# Changing a nanobody against the AbiEi antitoxin

The target is the transcriptional regulator AbiEi, a type IV toxin-antitoxin system antitoxin.

Target sequence: MYKIRNTDKQKILLQTDQRIFKTSDLALLWDIQNRNTLTKTIQRYIDRGILFRIYKGLYSTLPVEDLNKYEVGCAIGGPFSYISAETILAKEGIIFQDIKKITLFGKKQKEITIGDTTYLCRYLNDRFLLNRAGINDNKGYSVATVQRALADLRHINPKFFVDNNLSIREKEVNNLSKEIGYNDSSK

Starting nanobody, numbered sequentially: EVQLVESGGGLVQPGGSLRLSCAASGFSVSVRQMAWFRQAPGKEREFVAESDEDGDTSYGASVVGRFTMSRDDSKNTVYLQMNSLRAEDTAVYYCAAFRGLRRTLSYLYWGQGTLVTVSS

Backbone model:
């Protein structure tokens, strides 16, 4: 097993098109198996200004102000999380939302502010979260279609209503809700 | 080469306990995000538990409060302690490791699985 040199570690980090890294991602990229070595290496790169700490266990090669907010959100939300709900409806012009708030679903309820942006991750049961219908993967984040976002919102608030918007195809939203299992009252 | 080998499955009565082990080779569990999944006959694969490299854990809704995931870095092994077992916990249990930044099912290394049967 090769020991990766410091100049190679920086090169590997900067050659990836990824900008946000968990501690385990850095271990993988640098092929570091020893936890103490990993921690010291990360701190050295922070001291040199090559890495920026977003919070415990989450790092970037850009200042937080320059990061893609969907990537930050999905890193906060954890595995299988995706941008949805109010953020997607607002992006599509269906509702109004503060641009400094990003909404997503994931394994844990969590609200955290990074820089000037507040990230709200809502809990979604794993049987729905792992059903990826209407969710598109990108590099470093996942994002709902407008149909999935509306289905998700109605799941947590069945009386959610969007007034006078002809761009919403209600039959498609209802069909997607059934595919996901949101209408399955049997359990 | 990454390998994950689950063990500790078997037959257990309702209300019983069982501890599953997942021995890892080709990487250190101390620096990797690890997970457990399960698949019951005729059902989709279900998330059970995850532990990141900092020890933060999360659990599937059907098992929270009954199952506990842990690690022993010196043995390069993760565990799933299953308590208050129910018939619906019957499944093949899979250990998984995330191999990249995309936290989707396609970015997991999988073990071969170990069968847990909860039956009187």
């Amino acid at each position: 097993m090769y020991k990766i040199r410091n100049t190679d570690k920086q090169k590997i980090l900067l050659q990836t098109d990824q900008r946000i890294f968990k501690t385990s991602d850095l271990a993988l990229l640098w092929d570091i198996q020893n936890r103490n070595t990993l921690t010291k290496t990360i701190q050295r790169y922070i001291d040199r200004g090559i890495l920026f700490r977003i919070y415990k266990g989450l790092y970037s090669t850009l200042p937080v102000e320059d990061l893609n907010k969907y990537e930050v959100g999905c890193a906060i939300g954890g595995p299988f999380s995706y941008i949805s709900a109010e953020t997607i409806l607002a992006k599509e012009g269906i509702i109004f939302q503060d641009i400094k708030k990003i909404t997503l679903f994931g394994k844990k309820q969590k609200e955290i502010t990074i820089g000037d942006t507040t990230y709200l991750c809502r809990y979604l049961n794993d049987r729905f979260l792992l059903n990826r219908a209407g969710i598109n993967d990108n590099k470093g984040y996942s994002v709902a279609t407008v149909q999935r976002a509306l289905a998700d919102l109605r799941h947590i608030n069945p009386k959610f209503f969007v007034d006078n918007n002809l761009s919403i195809r209600e039959k498609e939203v209802n069909n997607l809700s059934k595919e996901i299992g949101y209408n399955d009252s049997s359990k | 080469e990454v390998q994950l080998v689950e063990s500790g499955g078997g037959l257990v009565q309702p209300g019983g306990s069982l501890r599953l082990s997942c021995a890892a080779s080709g990487f250190s569990v101390s620096v990797r995000q690890m997970a457990w999944f399960r698949q019951a006959p005729g059902k989709e694969r279900e998330f059970v538990a995850e532990s990141d490299e900092d020890g933060d854990t999360s659990y599937g809704a059907s098992v929270v409060g009954r199952f506990t995931m842990s690690r022993d870095d010196s043995k390069n092994t993760v565990y799933l302690q299953m308590n208050s077992l129910r018939a619906e916990d019957t499944a093949v249990y899979y250990c998984a490791a995330f191999r990249g930044l995309r936290r989707t099912l396609s970015y997991l290394y999988w073990g071969q699985g170990t069968l847990v049967t909860v039956s009187s």

All structures and binding changes here are computed, and none has been confirmed by measurement.

## The three CDR loops

Round 1. How does the starting binder respond to Asp54Leu in CDR2 with Arg102Asp in CDR3?

Prediction: It binds worse. Leu54 rests against target Lys56 but gives up the salt bridge to Arg35, a likely cost. Position 102 goes from marginal contact to nothing steady. Binder Gln33 gains a hydrogen bond to target Lys22, while CDR3 loses its links to Asp25 and some to Phe80. The start remains the incumbent, the best design so far.

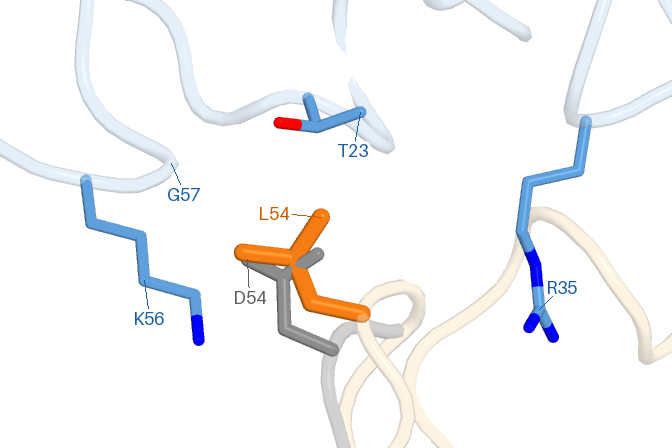
Asp54Leu near target Arg35 and Lys56, with the old side chain gray, the new one orange and target residues blue. Here and below, any dashes link polar atoms that lie close in one sampled model; the description keeps to bonds found in a majority of the models.

Round 2. What about Val31Met in CDR1 with Arg103Met in CDR3?

Prediction: The pair badly underperforms in silico, yielding no reliable bound structure. Val31 nestles among target Ala27, Gln33, Arg35 and Leu38, where a longer chain may not fit. Methionine also cannot keep Arg103's salt bridge to target Asp25.

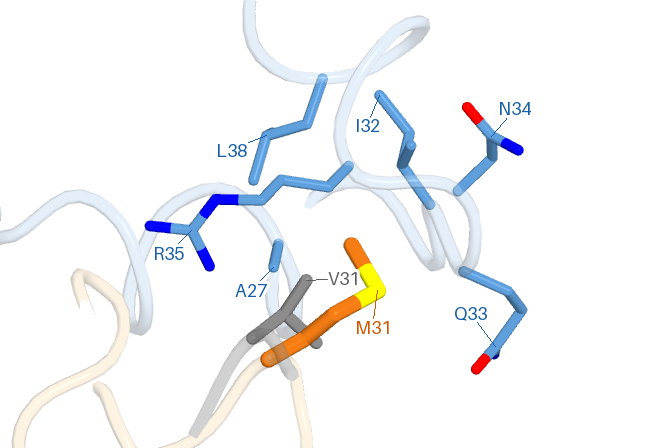
Val31Met among target Ala27, Gln33, Arg35 and Leu38.

Round 3. Do Arg32Lys in CDR1 and Asp52Leu in CDR2 help?

Prediction: They are expected to reduce affinity sharply, and the binding mode becomes uncertain. Arg32 only grazes the target, and lysine keeps its charge. Suspicion therefore falls on Leu52, which cannot replace aspartate's salt bridge to target Lys22.

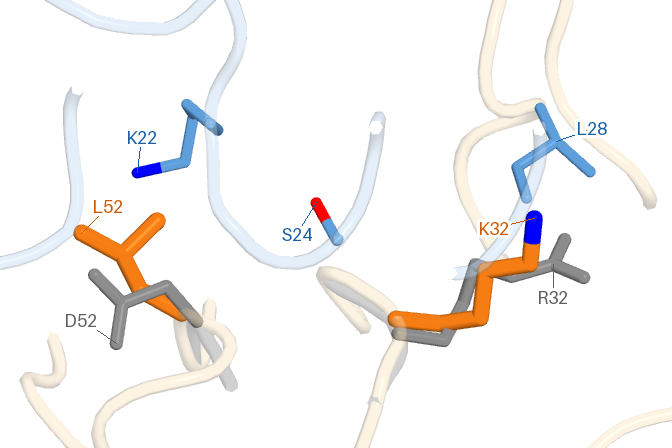
Arg32Lys and Asp52Leu overlaid on the earlier pose, near target Lys22, Ser24 and Leu28.

Round 4. What does Glu53Arg do alone in CDR2?

Prediction: Binding is far worse, with no dependable placement. Glu53 hydrogen bonds to the backbone of target Thr23 and Ser24 and to Ser24's side chain. Arginine is bulkier and donates hydrogen bonds where glutamate accepts them, probably a poor match here.

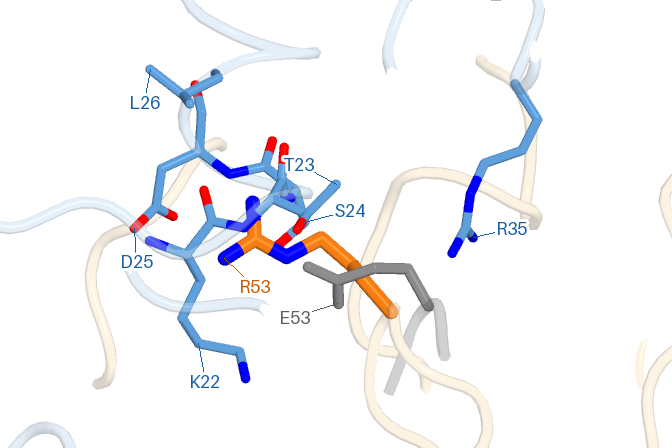
Glu53Arg overlaid on the earlier pose, near target Lys22, Thr23, Ser24 and Arg35.

Round 5. How do Ser30Tyr, Asp52Trp and Phe98Ile fare, one in each CDR?

Prediction: They strongly underperform in silico, without a settled pose. Ser30's backbone bonds to target Arg35, Asp52 pairs with Lys22, and Phe98 lies against Pro79 and Phe80. Added bulk, lost charge or the missing ring at 98 could each contribute.

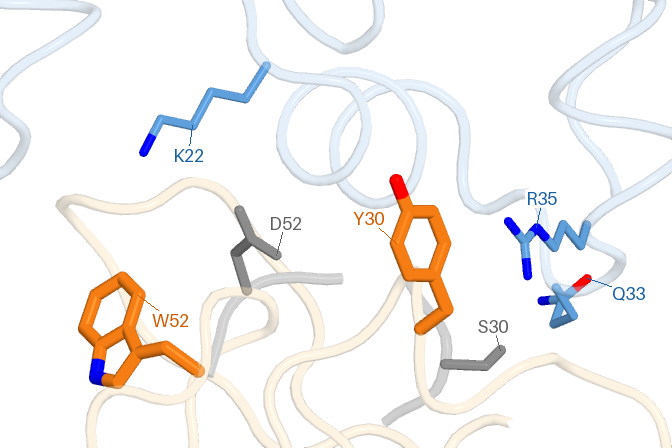
Ser30Tyr and Asp52Trp near target Lys22, Gln33 and Arg35.

Round 6. What follows from Phe27Trp and Arg32Leu in CDR1, plus Phe98Trp?

Prediction: The variant is predicted to bind much worse, and its position is unresolved. Phe27 and Arg32 make only glancing contacts. The patch at target Pro79 and Phe80 may suit phenylalanine's size, though position 98 never changes alone.

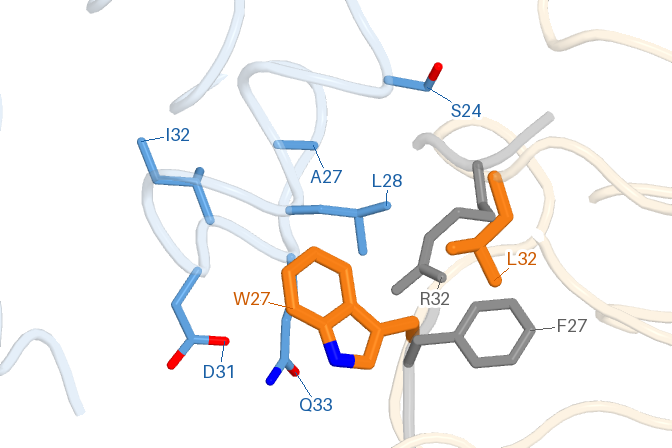
Phe27Trp and Arg32Leu near target Ser24, Leu28 and Gln33.

Round 7. How about Ser30Asn and Gln33Asn in CDR1, with Gly100Arg in CDR3?

Prediction: A large drop in affinity is expected, with no credible complex. Binder Gln33 and Gly100 scarcely reach the target, and Ser30 bonds through its backbone, so the contacts explain little. Replacing a flexible glycine might reshape CDR3.

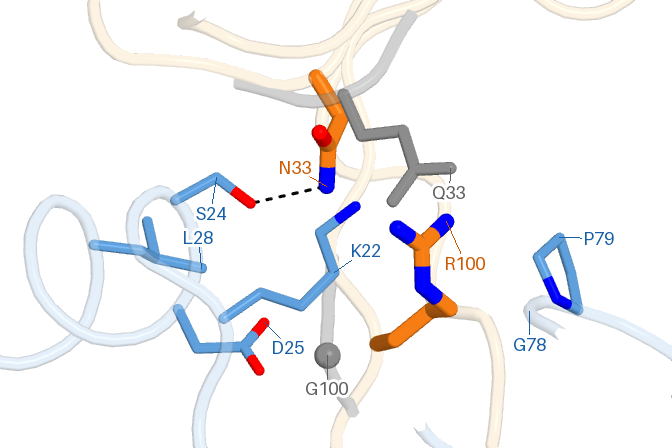
Gly100Arg and Gln33Asn near target Lys22, Leu28 and Pro79.

Round 8. What happens with Asp54Tyr and the CDR3 changes Arg103Tyr and Tyr107Gly?

Prediction: The design binds far worse and finds no convincing pose. Neutral tyrosines cannot keep the salt bridges to target Arg35 and Asp25. Tyr107 has no steady contact to lose.

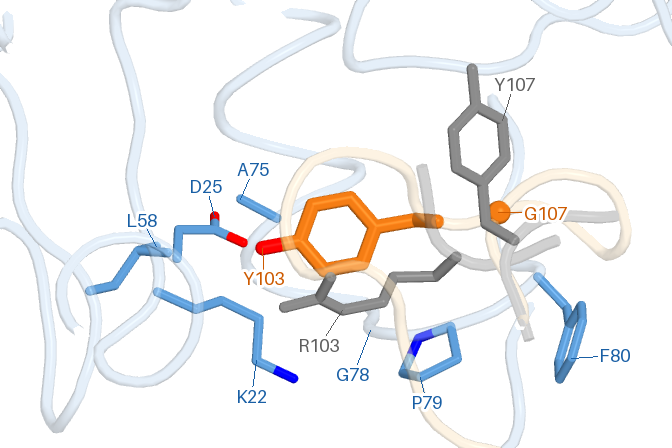
Arg103Tyr and Tyr107Gly near target Asp25, Pro79 and Phe80.

Round 9. How do Asp54Asn and Ser58Leu in CDR2 combine with Thr104Ser in CDR3?

Prediction: They underperform heavily in silico, leaving the arrangement uncertain. Asparagine keeps aspartate's size but lacks the charge that pairs with target Arg35. Leucine may crowd Ser58's spot against target Lys108, while Thr104 is peripheral.

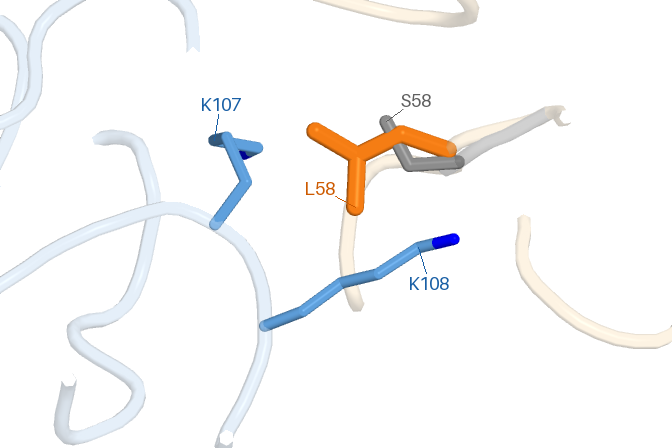
Ser58Leu overlaid on the earlier pose, near target Lys107 and Lys108.

Round 10. What do Val31His and Gln33Arg do to CDR1?

Prediction: They are expected to weaken binding greatly, and no trustworthy pose emerges. Histidine may be too large for valine's niche by target Ala27 and Leu38. Arginine at 33 could bring positive charge near target Lys22.

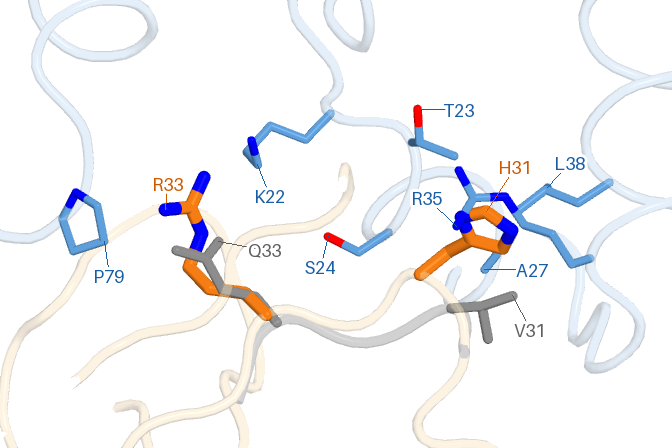
Val31His and Gln33Arg overlaid on the earlier pose, near target Lys22, Ala27 and Leu38.

Round 11. What comes of Phe27Val, Asp54Ser and Gly100Arg?

Prediction: This set is predicted to bind far worse, with no clear docking position. Of the replaced residues, only Asp54 makes a substantial contact, so losing its bridge to target Arg35 is a plausible cause. Gly100Arg could also contribute.

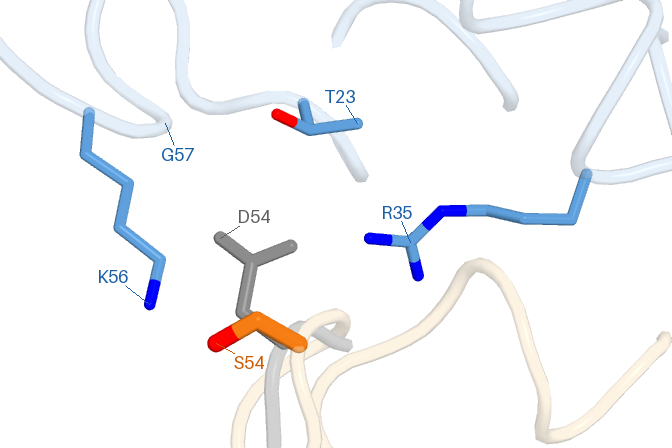
Asp54Ser overlaid on the earlier pose, near target Thr23 and Arg35.

Round 12. What does Ser30Lys do by itself?

Prediction: It greatly underperforms the incumbent, still the starting design, and cannot be placed reliably. Lysine could in principle keep Ser30's backbone bond to target Arg35. Since tyrosine and asparagine also appear in poor variants, this position may need a small side chain, with charge repulsion an added burden for lysine.

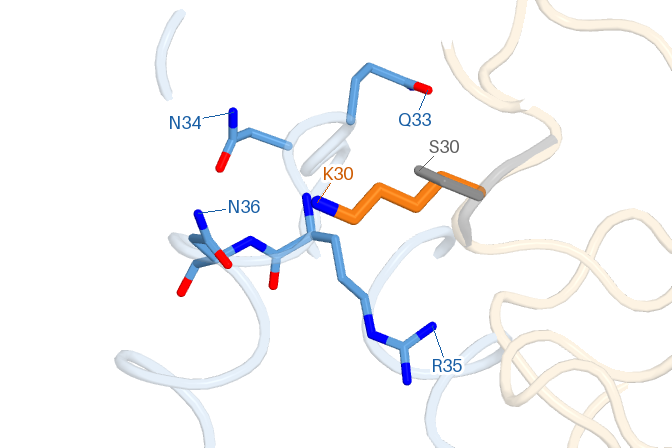
Ser30Lys overlaid on the earlier pose, near target Gln33 and Arg35.

## CDR2 and the target's basic residues

Round 13. What is the effect of Glu50Asp?

Prediction: It is expected to enhance affinity and becomes the incumbent. Glu50 lies against target Pro79, whereas Asp50 forms a salt bridge with Lys107. Binder Asp56 gains a bridge to Lys108, and Ser58 now touches Lys107. The shorter acid seems to align CDR2 better with this lysine-bearing loop.

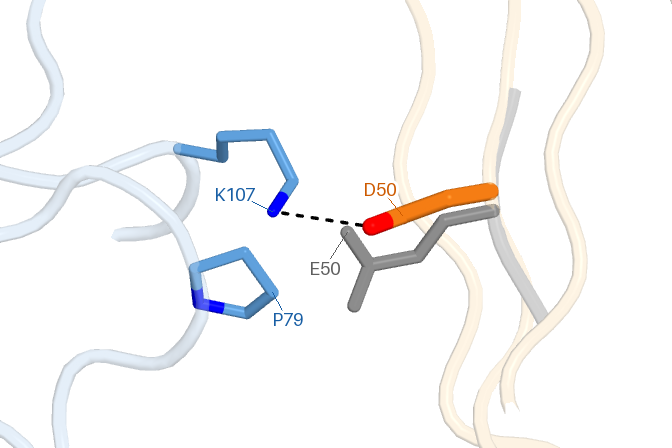
Glu50Asp near target Pro79 and Lys107.

Round 14. How do Asp54Glu and Ser58Ala fare on top of that?

Prediction: The pair binds better and is carried forward. Glu54 keeps the bridge to target Arg35, adds a hydrogen bond to Thr23 and touches Gly57. Ala58 retains contact with Lys107 but not Lys108. Binder Asp50 and Leu101 also gain packing, against target Lys107 and Leu29 respectively. Extra reach with the same charge probably helps at 54, though neither change is tested alone.

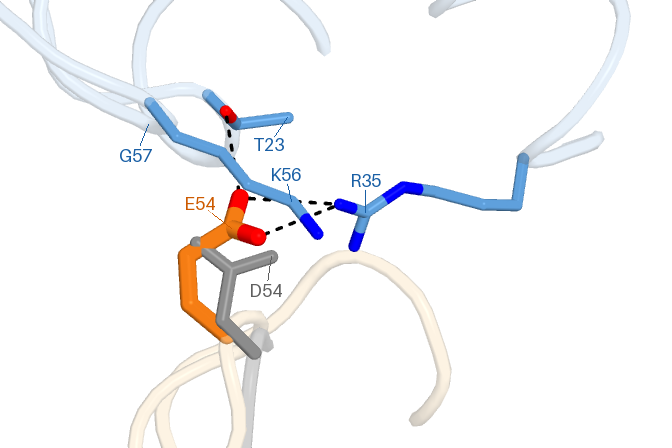
Asp54Glu near target Thr23, Arg35 and Gly57.

## CDR3 and target Phe80

Round 15. What do Arg103Thr, Leu105Ile and Tyr107Gly do together?

Prediction: They outperform the incumbent in silico and are kept. In the incumbent, binder Tyr107 rather than Leu105 has come to lie against target Phe80, and Ile105 now takes that role. Thr103 has no steady contact, giving up arginine's bridge to Asp25 and packing on Lys22. Binder Leu101 leaves target Leu29 for Ile20 and Lys22, its backbone bonding to Asp25, while Asp50 loses its packing against Lys107. The rearranged CDR3 apparently more than repays these losses.

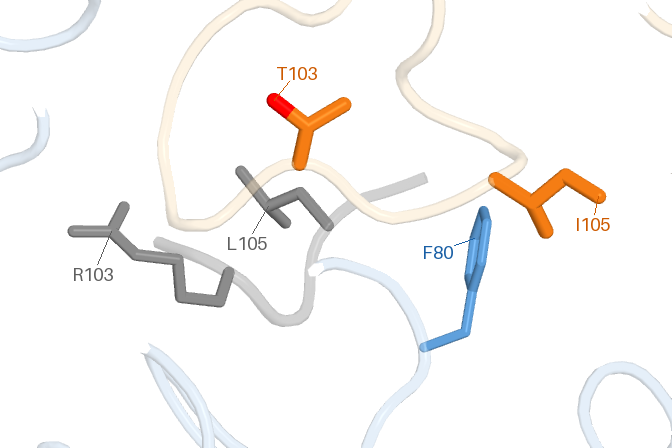
Arg103Thr and Leu105Ile with target Phe80, the old binder overlaid on the new pose.

## CDR1, CDR2 and the target helices

Round 16. What about Phe27Leu, Val31Ile and Glu53Trp?

Prediction: Affinity is expected to fall steeply, with no dependable pose, so the incumbent stays. Tryptophan cannot reproduce Glu53's side-chain bonding to target Ser24 or the salt bridge it now makes with Lys22. Isoleucine may also overfill Val31's niche, while Phe27 makes little contact.

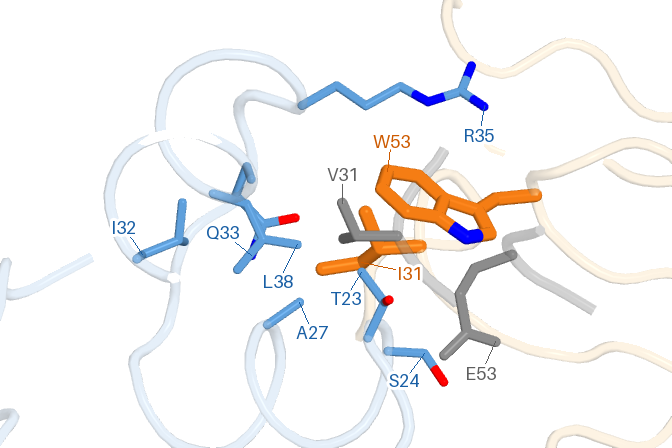
Val31Ile and Glu53Trp near target Thr23, Ser24, Ala27 and Leu38.

## What the target wants

The best design comes from round 15 and is predicted to bind far better than the start, with a confidently modelled interface. It carries Glu50Asp, Asp54Glu, Ser58Ala, Arg103Thr, Leu105Ile and Tyr107Gly.

Its sequence: EVQLVESGGGLVQPGGSLRLSCAASGFSVSVRQMAWFRQAPGKEREFVADSDEEGDTAYGASVVGRFTMSRDDSKNTVYLQMNSLRAEDTAVYYCAAFRGLRTTISGLYWGQGTLVTVSS

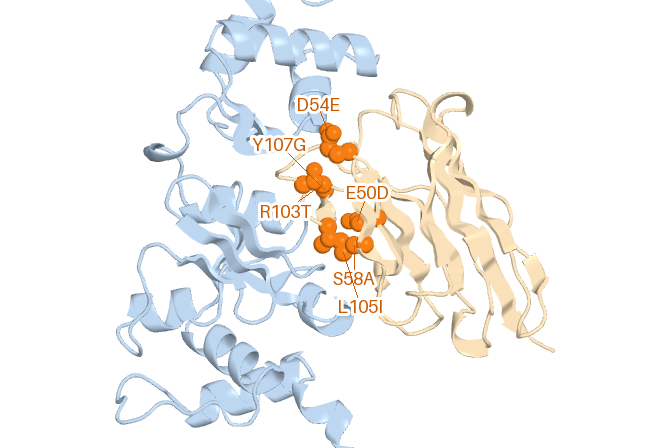
The final complex, target pale blue and binder pale orange, with side chains that differ from the start as orange spheres.

The predictions favor an acidic CDR2 facing the target's positive charges. Binder Asp50 pairs with Lys107, Asp52 and Glu53 with Lys22, Glu54 with Arg35, and Asp56 with Lys108 and Lys110. Length matters too: aspartate outperforms glutamate at 50, while glutamate appears to suit 54.

They also favor small side chains at binder Ser30, Val31 and Ala58, and hydrophobic ones in CDR3. Phe98 and Ile105 join framework Phe37 against target Phe80, and Leu101 covers Ile20, Lys22 and Ala75. Binder Arg102 ends up bridging target Asp17 and Glu71, whereas Arg103 is dispensable in the rearranged loop.

The predictions argue against removing the acids at 52, 53 or 54, enlarging 30 or 31, or adding positive charge near target Lys22 and Arg35. Glu53Arg and Ser30Lys are the firmest warnings because each is tested alone; the others are inferred from combined changes.